Biochemist: The target is a bacterial DUF5615 domain-containing protein: MKLLFDHNLSPRLVDRLADMYPNSQHLFLISLDQADDLTVWEYARQSGFTVVTRDADFNELSILRGFPPKVIWIRYGNCSTRQIEEILRSHVEDIQAFDKNPDLGVLTLY

The starting binder is a nanobody: QVQLVESGGGMVQPGGSLRLSCAASGFIESIDYMSWVRRAPGKGPEWVSTISIRRGVKNYADSVKGRFTISRDNAKNTLYLQMNSLKPEDTALYYCAALEDEPRKTHWGQGTQVTVSS

Here is the predicted structure of the unmutated complex.
């Protein structure tokens, strides 16, 4: 499973989580940070990414267009990059079960 | 201020090789990543490759994986792109970019032209 981090998360997450989530990417590092949400959505679908975001917009896209791509929606309040890393590490079993579940398109972490 | 100067572009036949260089100067201590981005005629920017400065982790676009190699000489503050097995679709203006994470900022070079034609 590979993650695509939205522009409001730190690009450092790619390197920090490479042991658990190899081949992950961030929109800033691939010059898609200024692209509209539909462009990002289609890129994630075609490239096999699970989108990770703090924003409701990708949840709305999942409702309107279905999945893939799947979405991990981080709903914690003000979080540092280290706290985001810890959330994704501590929920790895839930995330893996979510990835394998054909009926779920959005996983909310709070 | 960060200045980026690309060089090494030119005309080459299909199957050929080129090595691009990007010399970085100025206030470079805050740079976290360096990238190559290309713009083909009539198209928007296409990301090619990124290297992290601290860890040296390299990533490539699928269209160039296995053919292009990004590298950096820390002593010279110079970014390289070794381009092998070049194809006509690789024809583009190649930009060097230096990326700061905090605050989020991108510094661009002026670009160097690569033309692959028979």
């Amino acid at each position: 499973m590979k993650l695509l981090f939205d522009h409001n998360l730190s690009p450092r997450l790619v390197d920090r989580l490479a042991d658990m989530y190899p081949n992950s990417q961030h929109l800033f590092l691939i010059s898609l940070d200024q692209a509209d949400d539909l462009t990002v959505w289609e890129y994630a679908r075609q490239s096999g990414f699970t989108v990770v975001t703090r924003d409701a917009d990708f949840n709305e896209l999942s409702i309107l267009r279905g999945f893939p791509p799947k979405v991990i929606w981080i709903r914690y309040g003000n979080c540092s990059t280290r706290q985001i890393e810890e959330i994704l590490r501590s929920h790895v079993e839930d995330i893996q079960a979510f990835d394998k579940n054909p009926d779920l398109g959005v996983l909310t972490l709070y | 201020q960060v200045q980026l100067v690309e060089s090494g572009g030119g005309m080459v036949q299909p199957g050929g090789s080129l090595r691009l260089s990007c010399a970085a100067s100025g206030f470079i201590e805050s740079i976290d990543y360096m990238s190559w981005v290309r713009r083909a005629p009539g198209k928007g920017p296409e990301w090619v490759s990124t290297i992290s400065i601290r860890r040296g982790v390299k990533n490539y676009a699928d269209s160039v994986k296995g053919r292009f190699t990004i590298s950096r000489d820390n002593a010279k503050n110079t970014l390289y792109l070794q381009m092998n097995s070049l194809k006509p679709e690789d024809t583009a203006l190649y930009y060097c970019a230096a990326l700061e994470d905090e605050p989020r900022k991108t510094h661009w070079g002026q670009g160097t032209q690569v033309t692959v034609s028979s």

Where does it sit?

Structural biologist: On helices and loops near the target's N-terminus. All structures and binding effects here are inferred by computation, not observed. Numbering is sequential along each chain, without an antibody scheme, and mutations are always in the nanobody.

Biochemist: The first candidate changes Y to A at position 33, E to R at 102 and R to Q at 104. Y33 rests on target P11 and L29, and E102 pairs with target R12. R104 hydrogen-bonds to the target backbone at H7 and L9 and lies against P11 and F28. How is binding affected?

Structural biologist: Negatively, the prediction says, and no reliable pose emerges. Reversing a charge beside target R12 may hurt, but the three effects can't be separated.

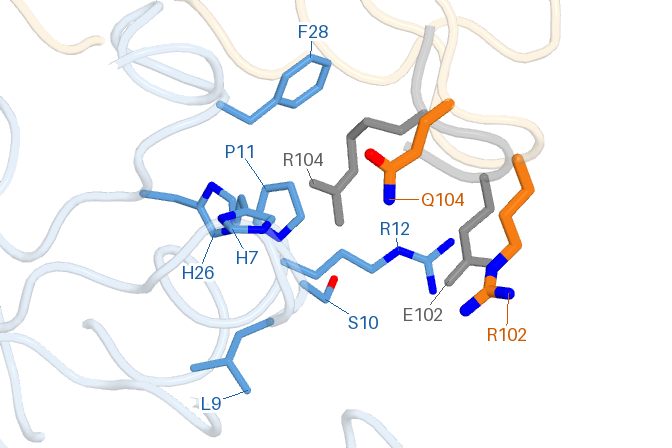
R to Q at 104 and E to R at 102, overlaid on the parent pose, with old side chains gray, new ones orange and target residues, including H7 and R12, blue. Here and below, any dashes link polar atoms that lie close in one sampled model; the text counts only contacts that most of the models share.

Biochemist: Take R to Q at position 55, E to A at 102 and K to F at 105. R55 hydrogen-bonds to target D15's backbone, E102 pairs with target R12, and K105 grazes target F28. Does this outperform the parent sequence?

Structural biologist: No, it is predicted to underperform. Its placement is uncertain, so lost polar contacts are only a possible cause.

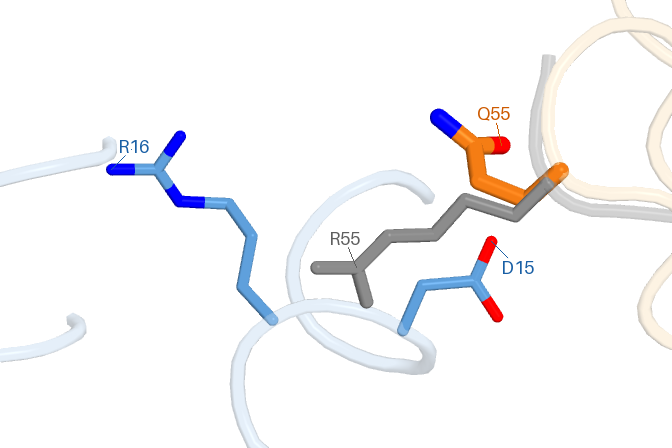
R to Q at 55, beside target D15 and R16.

Biochemist: I only have budget for better binders. Does V to R at position 57, with D to Q at 101 and E to D at 102, qualify? V57 touches target D15, D101 meets target S10 and P11, and both acids pair with target R12.

Structural biologist: It doesn't; predicted binding is about flat, so the parent stays. R57 hydrogen-bonds to target P22's backbone, Q101 trades its salt bridge for a bond to target R12's backbone, and D102 keeps its bridge. Gains and losses may cancel.

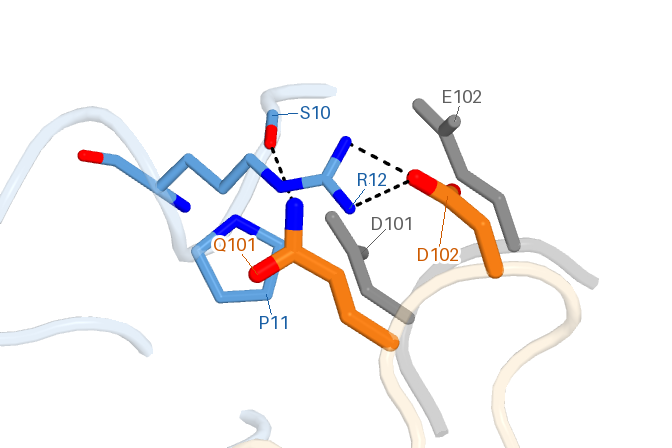
D to Q at 101 and E to D at 102, near target S10 and R12.

Biochemist: Would you keep or drop Y to F at position 33 with R to L at 104? Both original residues touch target P11.

Structural biologist: Drop it; modelled binding suffers, with no dependable pose. Phenylalanine keeps the ring, so I suspect the missing arginine.

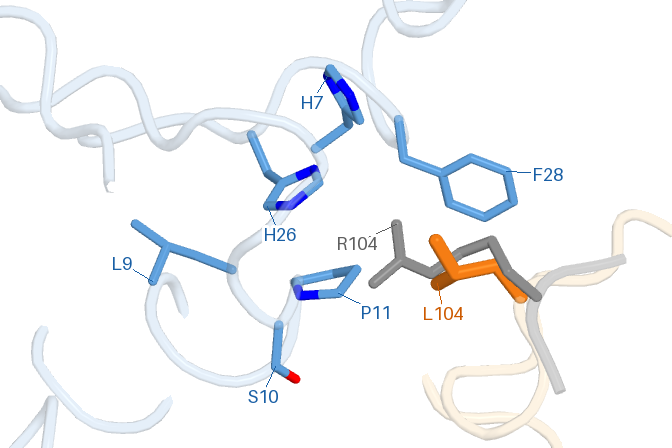
R to L at 104, near target H7, L9 and F28.

Biochemist: How is binding affected by R to M at position 104 and T to Y at 106? R104 bonds to the target backbone, while T106 brushes target F28.

Structural biologist: Negatively, by prediction, and the placement is unclear. Methionine is long, but cannot donate arginine's hydrogen bonds, which may matter.

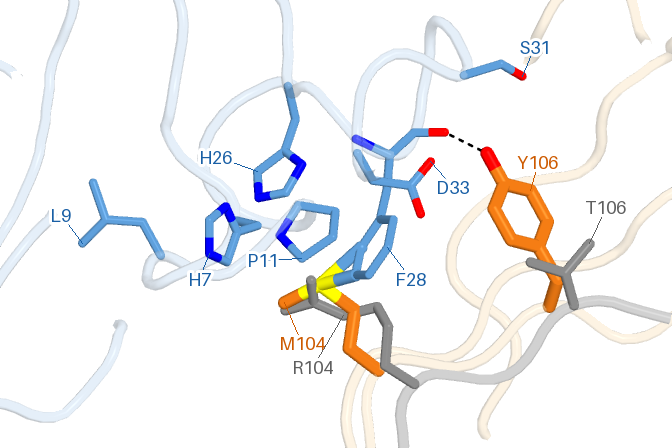
R to M at 104 and T to Y at 106, around target H7 and F28.

Biochemist: Does R to V at position 104 alone, replacing that partner of target H7 and L9, outperform the parent sequence?

Structural biologist: No, it underperforms computationally and finds no convincing pose. This isolates the arginine, whose reach and hydrogen bonds probably anchor CDR3, the third binding loop.

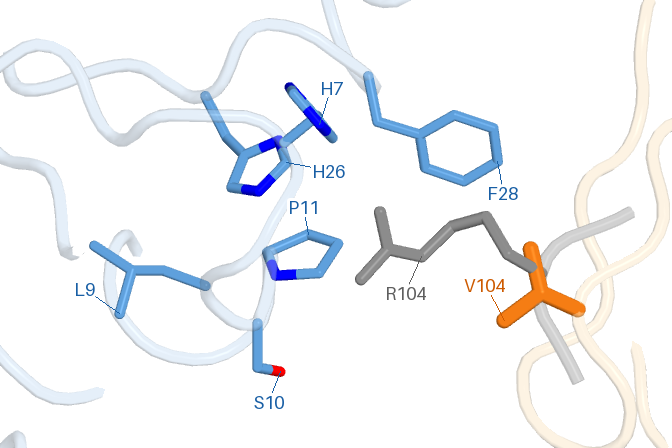
R to V at 104, overlaid on the parent pose near target H7 and L9.

Biochemist: Does T to L at position 50 with K to I at 105 merit my budget? T50 hydrogen-bonds to target L29's backbone, and K105 skims target F28.

Structural biologist: It doesn't; expected binding goes down. The geometry is unresolved, though losing threonine's hydroxyl could contribute.

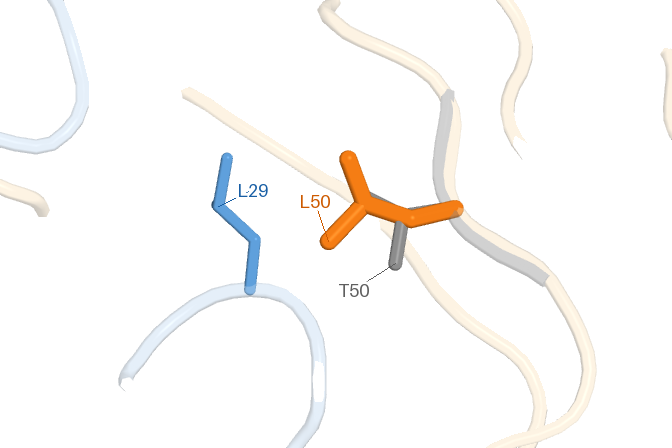
T to L at 50, overlaid on the parent pose beside target L29.

Biochemist: S52 only just reaches target D15. Would you keep S to Y at position 52?

Structural biologist: Drop it; predicted binding suffers. There is no trustworthy pose, but a large ring may crowd this spot.

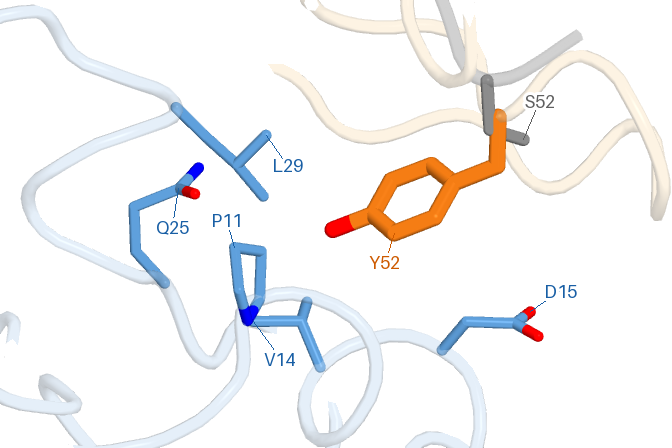
S to Y at 52, near target V14 and D15.

Biochemist: What about Y to A at position 33, S to T at 52 and R to N at 104? Y33 and R104 rest on target P11, and S52 grazes target D15. How does binding respond?

Structural biologist: Negatively in the model, which cannot place it reliably. Shortening two large contact residues probably removes too much interface.

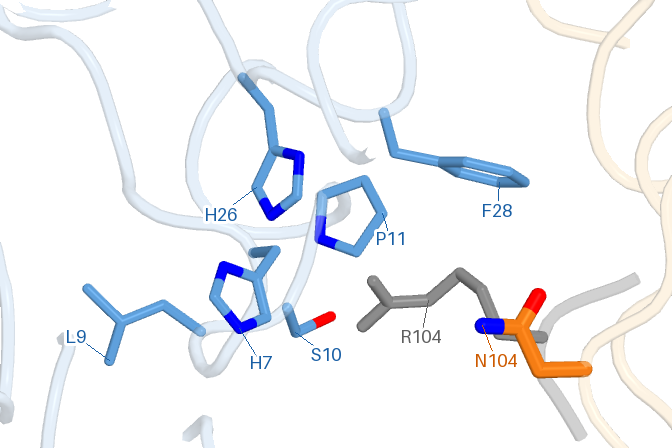
R to N at 104, overlaid on the parent pose near target H7 and P11.

Biochemist: Does Y to G at position 33 alone beat the parent sequence? That ring lies on target P11 and L29.

Structural biologist: No, it is predicted to do worse, without a settled pose. Glycine likely sacrifices packing and may loosen the loop.

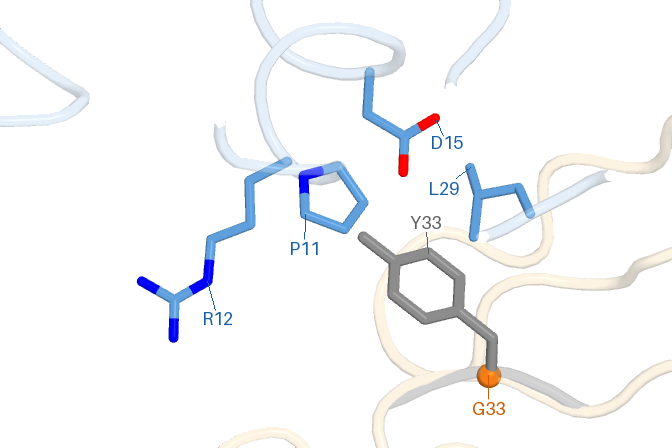
Y to G at 33, overlaid on the parent pose near target P11 and L29.

Biochemist: Next come Y to W at position 33, V to I at 57 and L to H at 99. Y33 touches target P11 and L29, V57 target D15, and L99 target F28 and L29. Does this qualify for funding?

Structural biologist: It qualifies; predicted binding rises sharply, making this the parent sequence. W33 adds packing on target R12 and a hydrogen bond to target D15, I57 extends to target A18, and H99 retains leucine's partners. Broader coverage may outweigh the hydrogen bonds that nanobody W47 and T50 lose to target L29, though no single mutation can take credit.

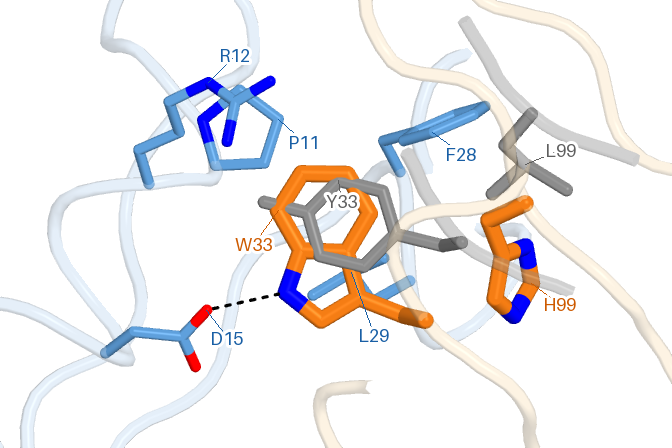
Y to W at 33 and L to H at 99, with target D15, F28 and L29.

Biochemist: Keep or drop S to N at position 35 with D to E at 101? S35 brushes target L29, and D101 forms a salt bridge with target R12.

Structural biologist: Drop it; computed binding suffers badly. Yet N35 hydrogen-bonds to target L29's backbone, and E101 keeps the bridge while bonding to target S10. The contacts don't explain the decline.

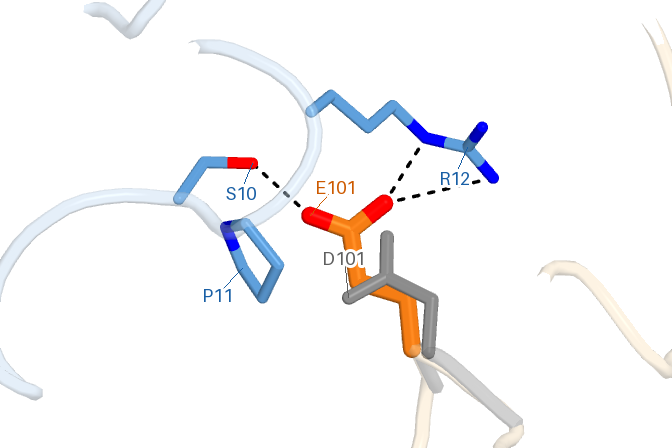
D to E at 101, beside target S10 and R12.

Biochemist: How is binding affected by W to F at position 33 and D to L at 101? W33 hydrogen-bonds to target D15, and both residues touch target R12.

Structural biologist: Positively, by prediction, so both carry forward. F33 lies against target P11, V14, D15 and L29, and L101 against target P11, R12 and F28. Nanobody S52 gains a hydrogen bond to target D15, and E102 a salt bridge to target R12. Nonpolar packing seems to pay while neighbours satisfy the charges.

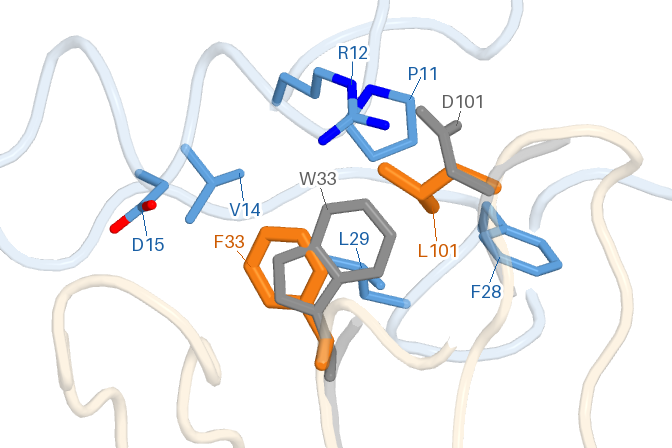
W to F at 33 and D to L at 101, among target P11, V14 and F28.

Biochemist: I57 rests on target D15 and A18. Does I to W at position 57 outperform the parent sequence?

Structural biologist: Yes, it outperforms in the model and becomes the parent. W57 also covers target V14 and hydrogen-bonds to target P22's backbone, while nanobody N59 bonds to target S24's backbone. The indole plausibly helps by offering both a broad face and a donor.

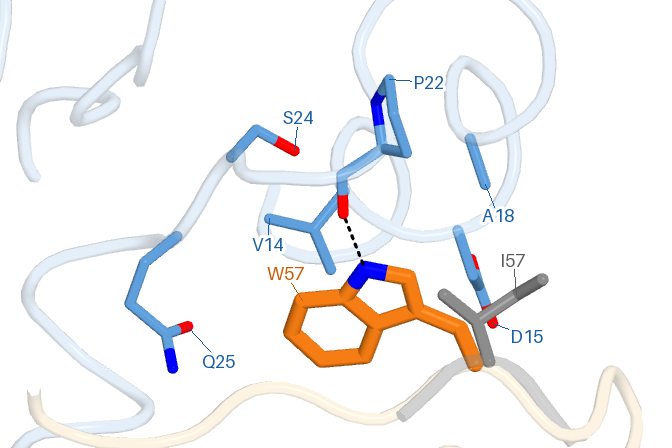
I to W at 57, with target V14, A18 and P22.

Biochemist: H99 sits against target F28 and L29. Does H to I at position 99 make my budget?

Structural biologist: It doesn't; predicted binding falls steeply. I99 touches the same residues, but F33 loses target V14 and W57 its bond to target P22. Histidine's flat ring may help seat the wider interface.

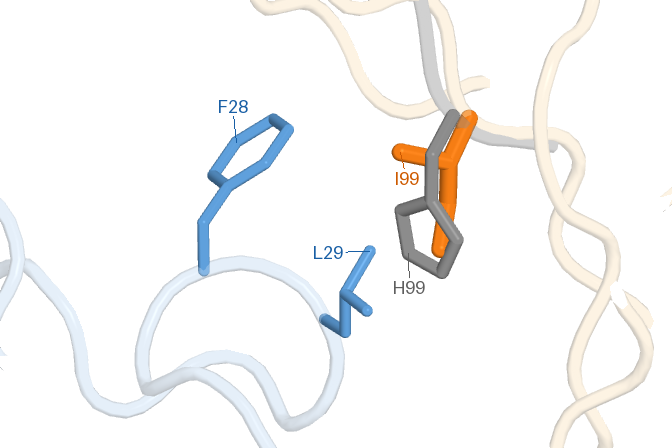
H to I at 99, beside target F28 and L29.

Biochemist: Would you keep N to H at position 59 with E to W at 100? N59 bonds to target S24's backbone, and E100 skims target F28.

Structural biologist: Drop it; expected binding is much weaker. H59 bonds to target N23's backbone instead and contacts target V14 and A18, while W100 stays peripheral. Nanobody F33 and W57 both lose target V14, so histidine may displace better packing.

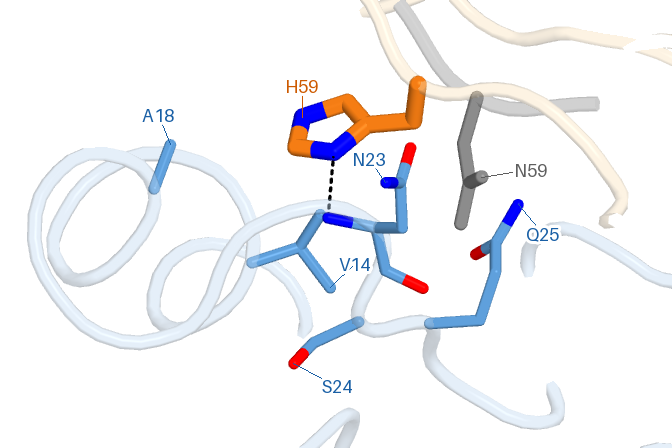
N to H at 59, near target V14, N23 and S24.

Biochemist: S52 now hydrogen-bonds to target D15. How is binding affected by S to R at position 52?

Structural biologist: It isn't, really, in the prediction, so serine stays. R52 forms a salt bridge with target D15 but approaches target R12, so repulsion may offset attraction.

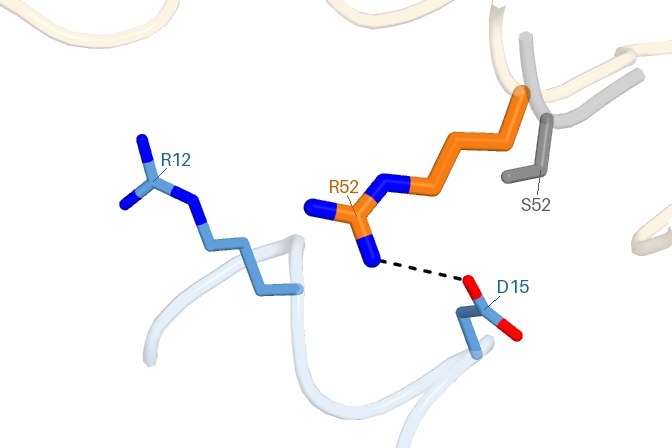
S to R at 52, with target R12 and D15.

Biochemist: Consider L to N at position 101, E to K at 102 and T to A at 106. L101 covers target P11, R12 and F28; E102 now only grazes target R12, and T106 target F28. Does this outperform the parent sequence?

Structural biologist: No, it is predicted to fall far short, with no reliable placement. Lost nonpolar packing and a positive charge near target R12 are both suspects.

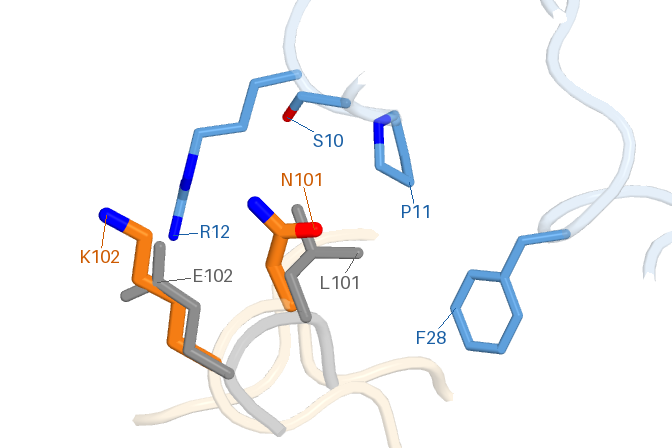
L to N at 101 and E to K at 102, overlaid on the parent pose near target P11 and R12.

Biochemist: Does S to W at position 52, with R to N at 104 and T to E at 106, earn funding? S52 bonds to target D15, R104 to target H7 and L9, and T106 brushes target F28.

Structural biologist: It doesn't; computed binding drops greatly, and the pose is uncertain. Crowding at 52 and losing the arginine could each contribute.

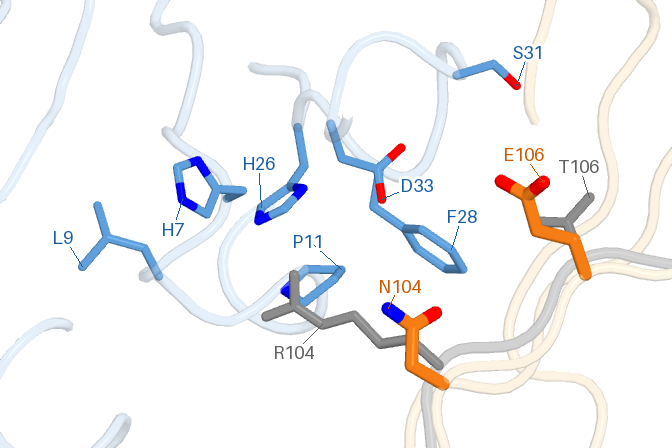
R to N at 104 and T to E at 106, overlaid on the parent pose near target H7 and F28.

Biochemist: Which candidate is best overall?

Structural biologist: The one carrying F33, W57, H99 and L101, predicted to bind far better than the start: QVQLVESGGGMVQPGGSLRLSCAASGFIESIDFMSWVRRAPGKGPEWVSTISIRRGWKNYADSVKGRFTISRDNAKNTLYLQMNSLKPEDTALYYCAAHELEPRKTHWGQGTQVTVSS

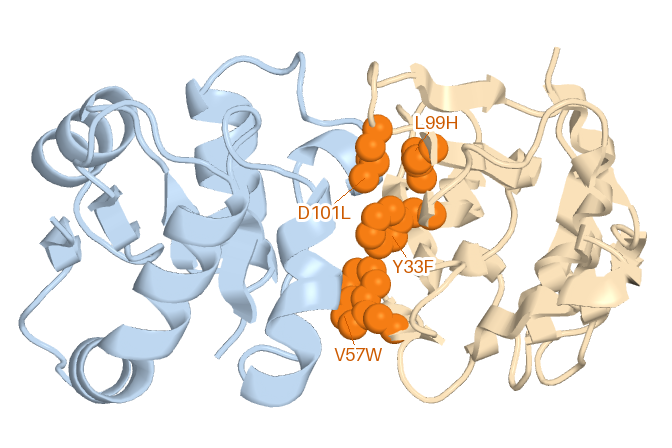
The whole final complex, target pale blue and nanobody pale orange, with side chains that differ from the start as orange spheres.

Biochemist: So what does this target want from a binder?

Structural biologist: The predictions favor covering target P11, V14, A18, F28 and L29, using an aromatic ring at nanobody position 33, tryptophan at 57, histidine at 99 and leucine at 101. They also favor hydrogen bonds from R104 to the target backbone at H7 and L9, from S52 to target D15 and, less certainly, from N59 to target S24.

They argue against replacing R104, stripping the ring from 33, or putting isoleucine at 99 or a bulky aromatic at 52. Positive charge at 102, near target R12, also looks unfavorable, though it only appears alongside other mutations.